Nanobody edits against Escherichia coli TorS

The starting design was a 122-residue nanobody directed at the hybrid sensory histidine kinase TorS from Escherichia coli. All structures here were computed, and every effect reflects a model's assessment of the interface rather than a measurement. Numbering runs sequentially along each chain shown, without an antibody scheme.

Target sequence: MAGIIYTTCLPLLDEIDIARASQDSEKIKRAAHQLKSSCSSLGMRIASQLCAQLEQQPLSAPLPHEEITRSVAALEAWLHKKDLNAI

Starting nanobody: QVQLVESGGGVVQAGGSLRLSCAASGSTSNIRVMAWYRQAPGNVRRLVAAISRSGDRTNYEDSVRGRFTISRDNAENTVSLQMNSLKPEDTAIYYCNVFRLINGILYQNESWGQGTQVTVSS

Predicted complex (target, then binder):
Amino acid sequence: MAGIIYTTCLPLLDEIDIARASQDSEKIKRAAHQLKSSCSSLGMRIASQLCAQLEQQPLSAPLPHEEITRSVAALEAWLHKKDLNAI
Amino acid sequence: QVQLVESGGGVVQAGGSLRLSCAASGSTSNIRVMAWYRQAPGNVRRLVAAISRSGDRTNYEDSVRGRFTISRDNAENTVSLQMNSLKPEDTAIYYCNVFRLINGILYQNESWGQGTQVTVSS
Repeated sequence: MAGIIYTTCLPLLDEIDIARASQDSEKIKRAAHQLKSSCSSLGMRIASQLCAQLEQQPLSAPLPHEEITRSVAALEAWLHKKDLNAI
Repeated sequence: QVQLVESGGGVVQAGGSLRLSCAASGSTSNIRVMAWYRQAPGNVRRLVAAISRSGDRTNYEDSVRGRFTISRDNAENTVSLQMNSLKPEDTAIYYCNVFRLINGILYQNESWGQGTQVTVSS
């Protein structure tokens, strides 16, 4: 789980930032498509839906950064609780 | 509302090097992209280079790729442009700017600095 976030999701967010600043809609579409798949694999349903919207409207749709950050924080909190309850 | 101050410009001979610096101040916590632009006489301001917050993604105008290197220091909120192998066609006023993420939307900062002049003589 953490490996996909650090090796795939965070670099794709950086790529989207650069592409949005450069108005490169094709680069945004490709990065959003990959990020949608990664978010779906991690069970991050809302983030995946934002990536789908971004894929369809690459220059105008809201970016998924905040939702991904929220989803990562929730996952980390869940894992910490599981560690505390493990025997 | 970010204030931008460029520095490091000057006059150099062709083949020389310069390092530009830009300090950003004000509402800086949500800056995602920092970028350098240049404006030659009689032309529009054009993107030269951009760098992501992590520094792992960059974009360069084709004419400067391999000669210019953009870098940033997030602790100091500065962006720098190392310019090597300078050519007369690199002569321009250089400006920095930033893009901020607000409620999911990436906005270019509306204010520009005064810029810094780079002059490359033959």

The nanobody sat mainly against one target helix. In CDR1, Arg32 formed salt bridges with target Asp14 and Asp17, while Val33 lay against Asp17, Ile18 and Ala21. In CDR2, Ser52 and Arg57 flanked target Asp14, Ser54 hydrogen-bonded to it, and Asp56 put a like charge nearby; Asn59 hydrogen-bonded to target Ser22. CDR3 met the same helix through Phe99 and Leu106, and reached target Leu63 and His65 through Leu101. All edits below are to the nanobody, each mutant being built on and compared with the best design so far, the incumbent.

1. Gly104→Arg/Leu106→Gln, both in CDR3, was predicted to improve binding. Arg104 kept glycine's backbone hydrogen bond to target Leu63, and added contact with Pro62 and a salt bridge to Glu67. Gln106 still met target Arg20 but lost leucine's contact with Asp17. The pair became the incumbent, though this comparison could not separate their contributions.

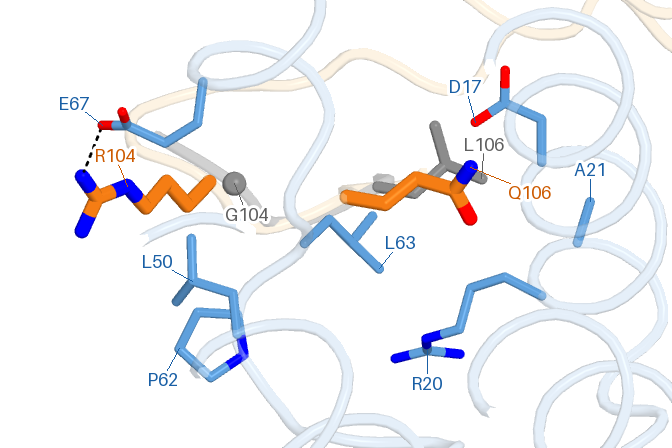
Gly104→Arg/Leu106→Gln near target Asp17, Arg20, Pro62, Leu63 and Glu67, with old side chains gray, new ones orange and target residues blue. Here and below, any dashes link polar atoms that lie close in one sampled model; the text counts only contacts that most of the models share.

2. With Val33→Phe/Leu101→Tyr/Arg104→Phe, predicted affinity fell sharply. The mutant could not be placed reliably, so its contacts were unknown. Aromatic rings may have crowded the sites of Val33, by target Asp17 and Ile18, and Leu101, by Leu63 and His65. The charge that paired with Glu67 was also gone. No single edit could be blamed, and none was kept.

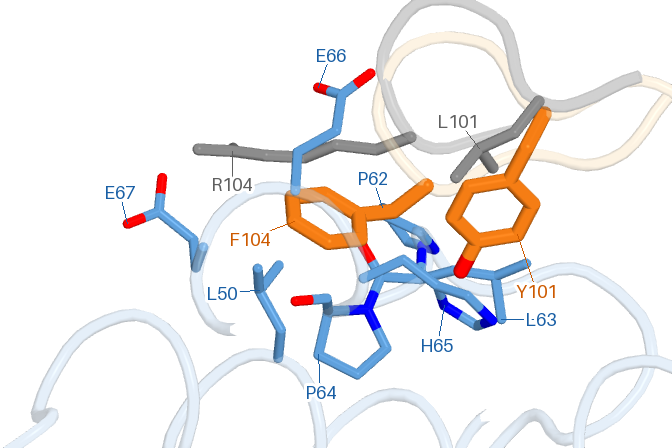
Arg104→Phe and Leu101→Tyr overlaid on the incumbent's pose, beside target Pro62, Leu63, His65 and Glu67.

3. Gln106→Leu was predicted to be beneficial. Leucine again lay against both target Asp17 and Arg20, suggesting that a nonpolar side chain covered their carbon portions better than an amide did. This new incumbent differed from the start only by Arg104, which therefore accounted for the gain in mutant 1.

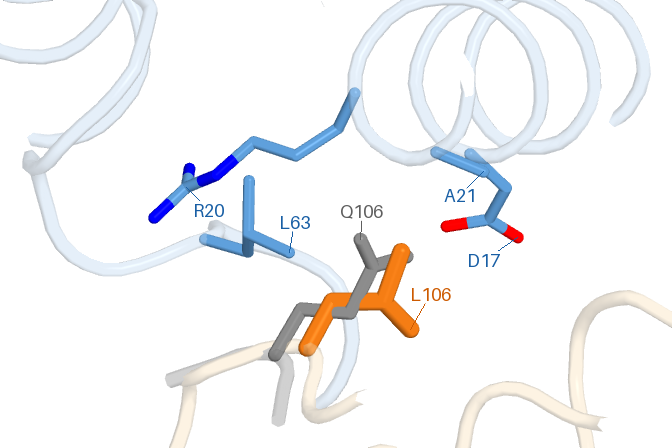
Gln106→Leu with target Asp17, Arg20, Ala21 and Leu63.

4. Arg104→Phe, on its own, was predicted to impair binding severely. Phenylalanine preserved the backbone bond to target Leu63 and the Pro62 contact, and touched Glu66. However, it lost the Glu67 salt bridge and a Leu50 contact that arginine made in the incumbent. Bulk apparently could not replace a positive charge beside these glutamates, and Arg104 stayed.

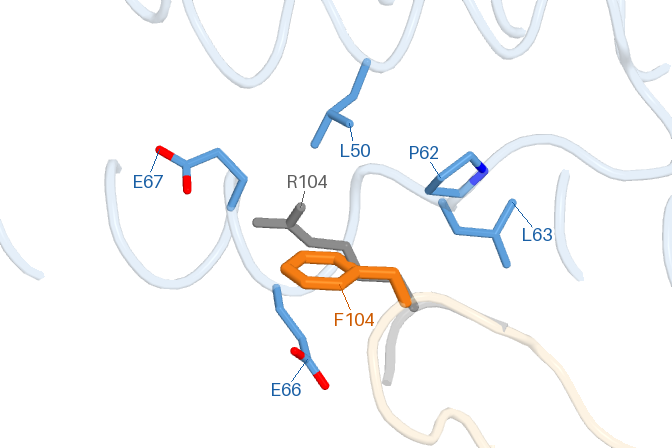
Arg104→Phe among target Leu50, Pro62, Leu63, Glu66 and Glu67.

5. Asn59→Val in CDR2 left predicted affinity about the same. The hydrogen bond to target Ser22 gave way to nonpolar contact with Ile18, and the nanobody's framework Leu47 came against Ser22. Either the bond mattered little or the new contacts offset its loss. The incumbent stood.

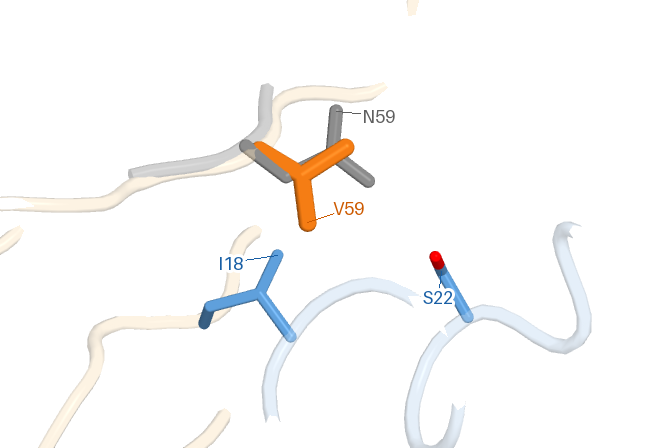
Asn59→Val beside target Ile18 and Ser22.

6. Arg104→Glu was predicted to be strongly deleterious. The backbone bond to target Leu63 and the Pro62 contact survived, but the Leu50 contact and Glu67 salt bridge disappeared, and the new carboxylate sat near Glu66, where repulsion was likely. Nanobody Leu47 gained contact with Ser22, evidently too little to compensate. As with phenylalanine, the result pointed to the value of arginine, which was retained.

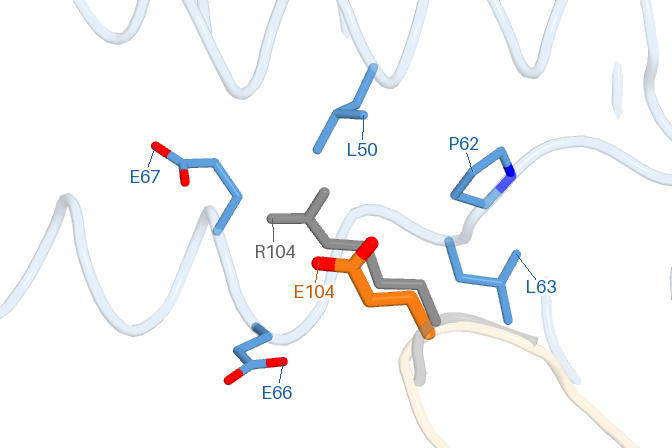
Arg104→Glu with target Leu50, Pro62, Leu63, Glu66 and Glu67.

7. For Ile105→Gln in CDR3, predicted affinity rose. Isoleucine had only grazed target Arg20 and the loop from Ser60 to Pro62. Glutamine hydrogen-bonded to Arg20 and to the Ser60 backbone. Its amide, able to both donate and accept, probably suited this polar spot between helix and loop. The edit was carried forward.

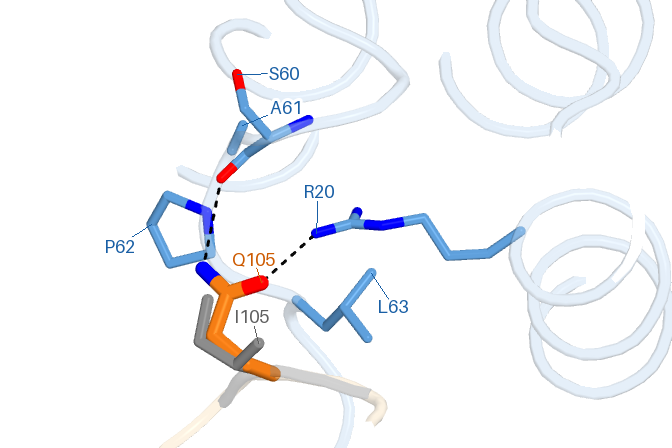
Ile105→Gln with target Arg20, Ser60, Ala61, Pro62 and Leu63.

8. Ile51→Val in CDR2 was predicted to be neutral. Both residues made only glancing contact with target Ile18, so removing a carbon changed little at the interface. Ile51 remained.

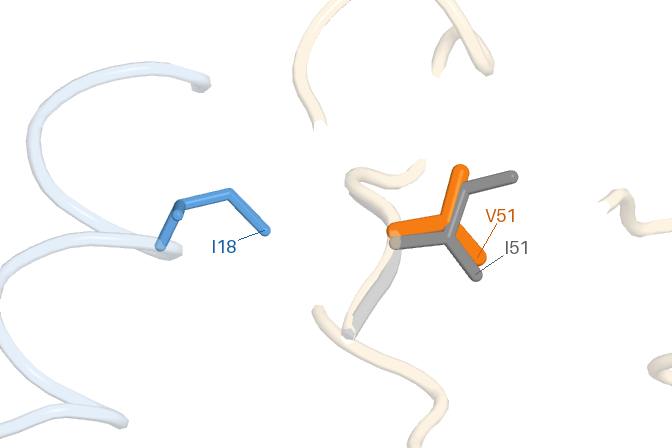
Ile51→Val beside target Ile18.

9. Arg32→Lys/Leu106→Arg brought a large fall in predicted affinity. The model found no dependable arrangement for the complex. Lysine may have bridged target Asp14 and Asp17 less well than arginine's broad guanidinium group, while Arg106 would have brought positive charge toward target Arg20. Both explanations remained conjecture, and the pair was discarded.

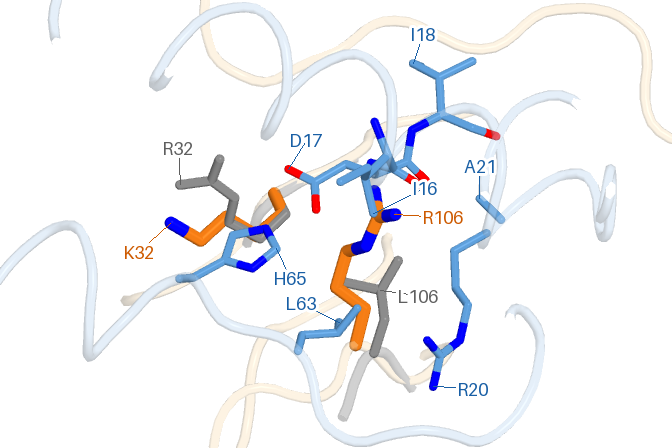
Arg32→Lys/Leu106→Arg overlaid on the incumbent's pose, near target Asp17, Ile18, Arg20 and His65.

10. Asn59→Arg/Leu106→Phe made no appreciable difference to predicted binding. Arg59 traded the hydrogen bond to target Ser22 for simple contact and formed a salt bridge with Asp24, but also approached the like-charged Lys27. Phe106 extended leucine's footprint to target Ala21 and Leu63, and Arg104 regained contact with Leu50. Meanwhile, Gln105 lost its hydrogen bonds to Arg20 and Ser60. Gains and losses may have cancelled, and neither edit was adopted.

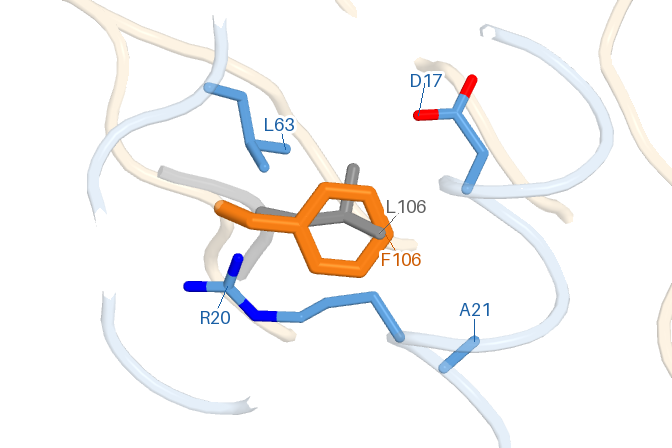
Leu106→Phe against target Asp17, Arg20, Ala21 and Leu63.

11. Arg57→Met in CDR2 was predicted to have little effect on binding. Methionine rested against target Asp14 as arginine had. Despite its acidic neighbors, arginine had formed no salt bridge, which may explain why its charge was dispensable. The incumbent was unchanged.

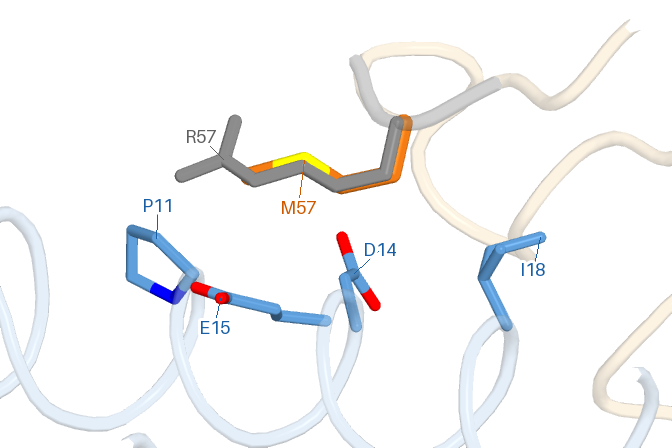
Arg57→Met near target Pro11, Asp14, Glu15 and Ile18.

12. Arg57→Ile/Asn59→Tyr/Tyr107→Leu was predicted to improve binding. Ile57 covered target Glu15 and Ile18 as well as Asp14. Tyr59 lay against Ser22 in place of the hydrogen bond, joined by framework Leu47. CDR3 position 107 had no consistent target contact before or after. Nanobody Val33 lost contact with Ala21, and Leu101 with Leu63. Broader coverage of the helix was a plausible cause of the gain, but no edit was isolated. All three entered the incumbent.

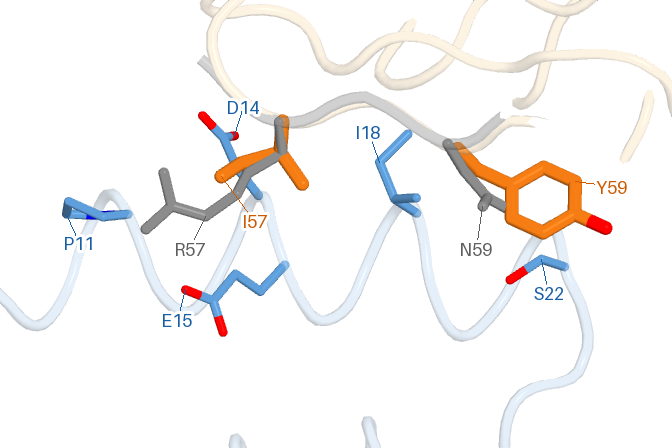
Arg57→Ile and Asn59→Tyr along target Asp14, Glu15, Ile18 and Ser22.

13. After Tyr59→Met, predicted affinity held roughly steady. Methionine merely brushed target Ile18 and Ser22, while nanobody Val33 recovered its contact with Ala21. An aromatic ring thus seemed unnecessary here, although Tyr59 stayed in the incumbent.

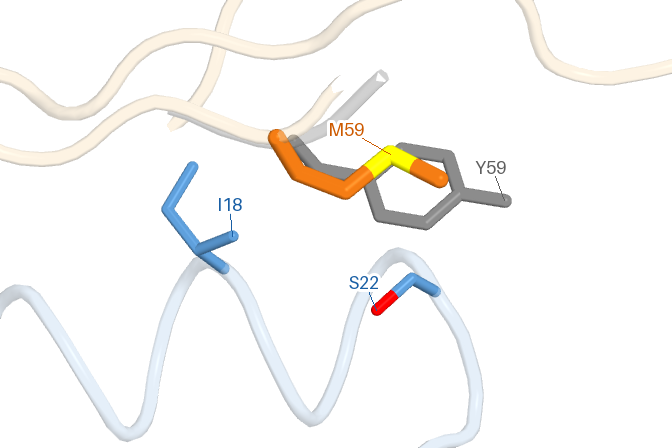
Tyr59→Met near target Ile18 and Ser22.

14. Phe99→Glu in CDR3 was predicted to be neutral. Glutamate touched target Ala21 as phenylalanine had, and nanobody Leu106 picked up contact with Leu63. That so different a side chain was tolerated suggested little chemical preference at this position. The edit was not kept.

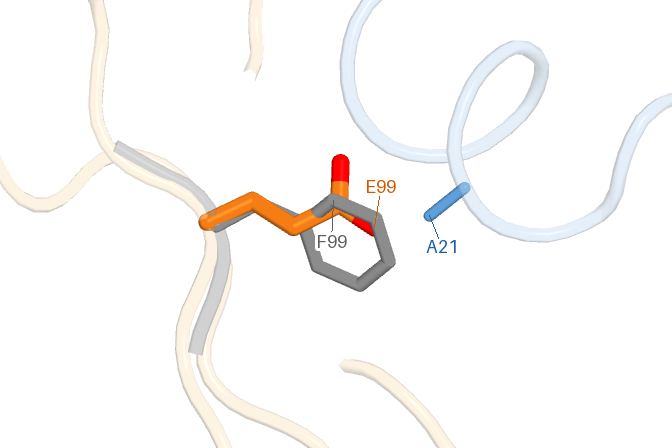
Phe99→Glu beside target Ala21.

15. Val33→Tyr/Ile57→Glu was predicted to impair binding greatly. No trustworthy placement emerged. Tyrosine may have been too large for valine's site against target Asp17 and Ile18, echoing mutant 2, while Glu57 would have faced the acidic Asp14 and Glu15. Either edit, or both, could have been responsible, and the incumbent stood.

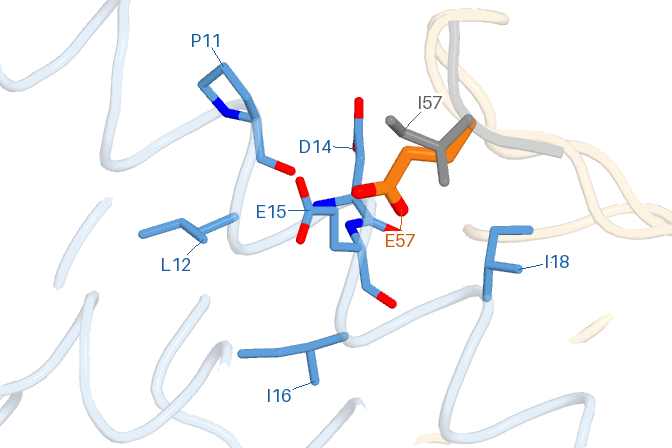
Ile57→Glu overlaid on the incumbent's pose, near target Asp14, Glu15 and Ile18.

16. Tyr59→Phe left predicted binding essentially unchanged. The ring still lay against target Ser22, so the tyrosine hydroxyl appeared to contribute little. Tyr59 was retained.

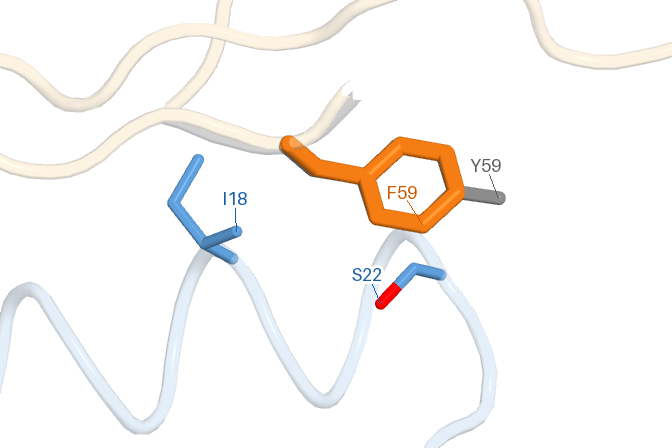
Tyr59→Phe with target Ile18 and Ser22.

The best design overall was mutant 12, carrying Arg57→Ile/Asn59→Tyr/Gly104→Arg/Ile105→Gln/Tyr107→Leu. Its interface was modelled with confidence, and its predicted binding was far better than that of the start.

Final nanobody: QVQLVESGGGVVQAGGSLRLSCAASGSTSNIRVMAWYRQAPGNVRRLVAAISRSGDITYYEDSVRGRFTISRDNAENTVSLQMNSLKPEDTAIYYCNVFRLINRQLLQNESWGQGTQVTVSS

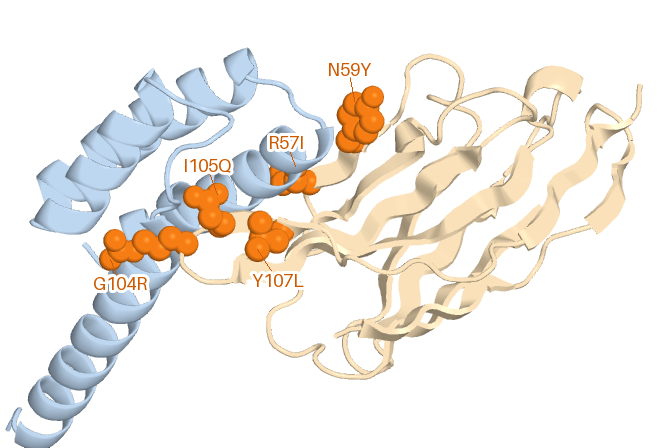
The whole final complex, with the target pale blue, the nanobody pale orange and side chains that differ from the start as orange spheres.

For this surface of TorS, the predictions most clearly favored three CDR3 side chains. Arginine at 104 paired with target Glu67 while its backbone bonded to Leu63. Glutamine at 105 linked target Arg20 to the Ser60 backbone. Leucine at 106 covered target Asp17 and Arg20, and was preferred to glutamine.

Along the helix, the favored designs kept Arg32 on target Asp14 and Asp17, a small Val33 against Asp17 and Ile18, and Ser52 and Ser54 at Asp14, though none of these was tested alone. Nonpolar Ile57 over target Glu15 and Ile18 was favored only as part of a group of edits. Nanobody position 59 accepted varied side chains, and 51 and 99 tolerated the replacements tried.

The predictions argued most directly against phenylalanine or glutamate at 104. On the weaker evidence of combined edits, they also discouraged aromatic residues at 33, tyrosine at 101, lysine at 32, arginine at 106 near target Arg20, and an acid at 57 facing target Asp14 and Glu15.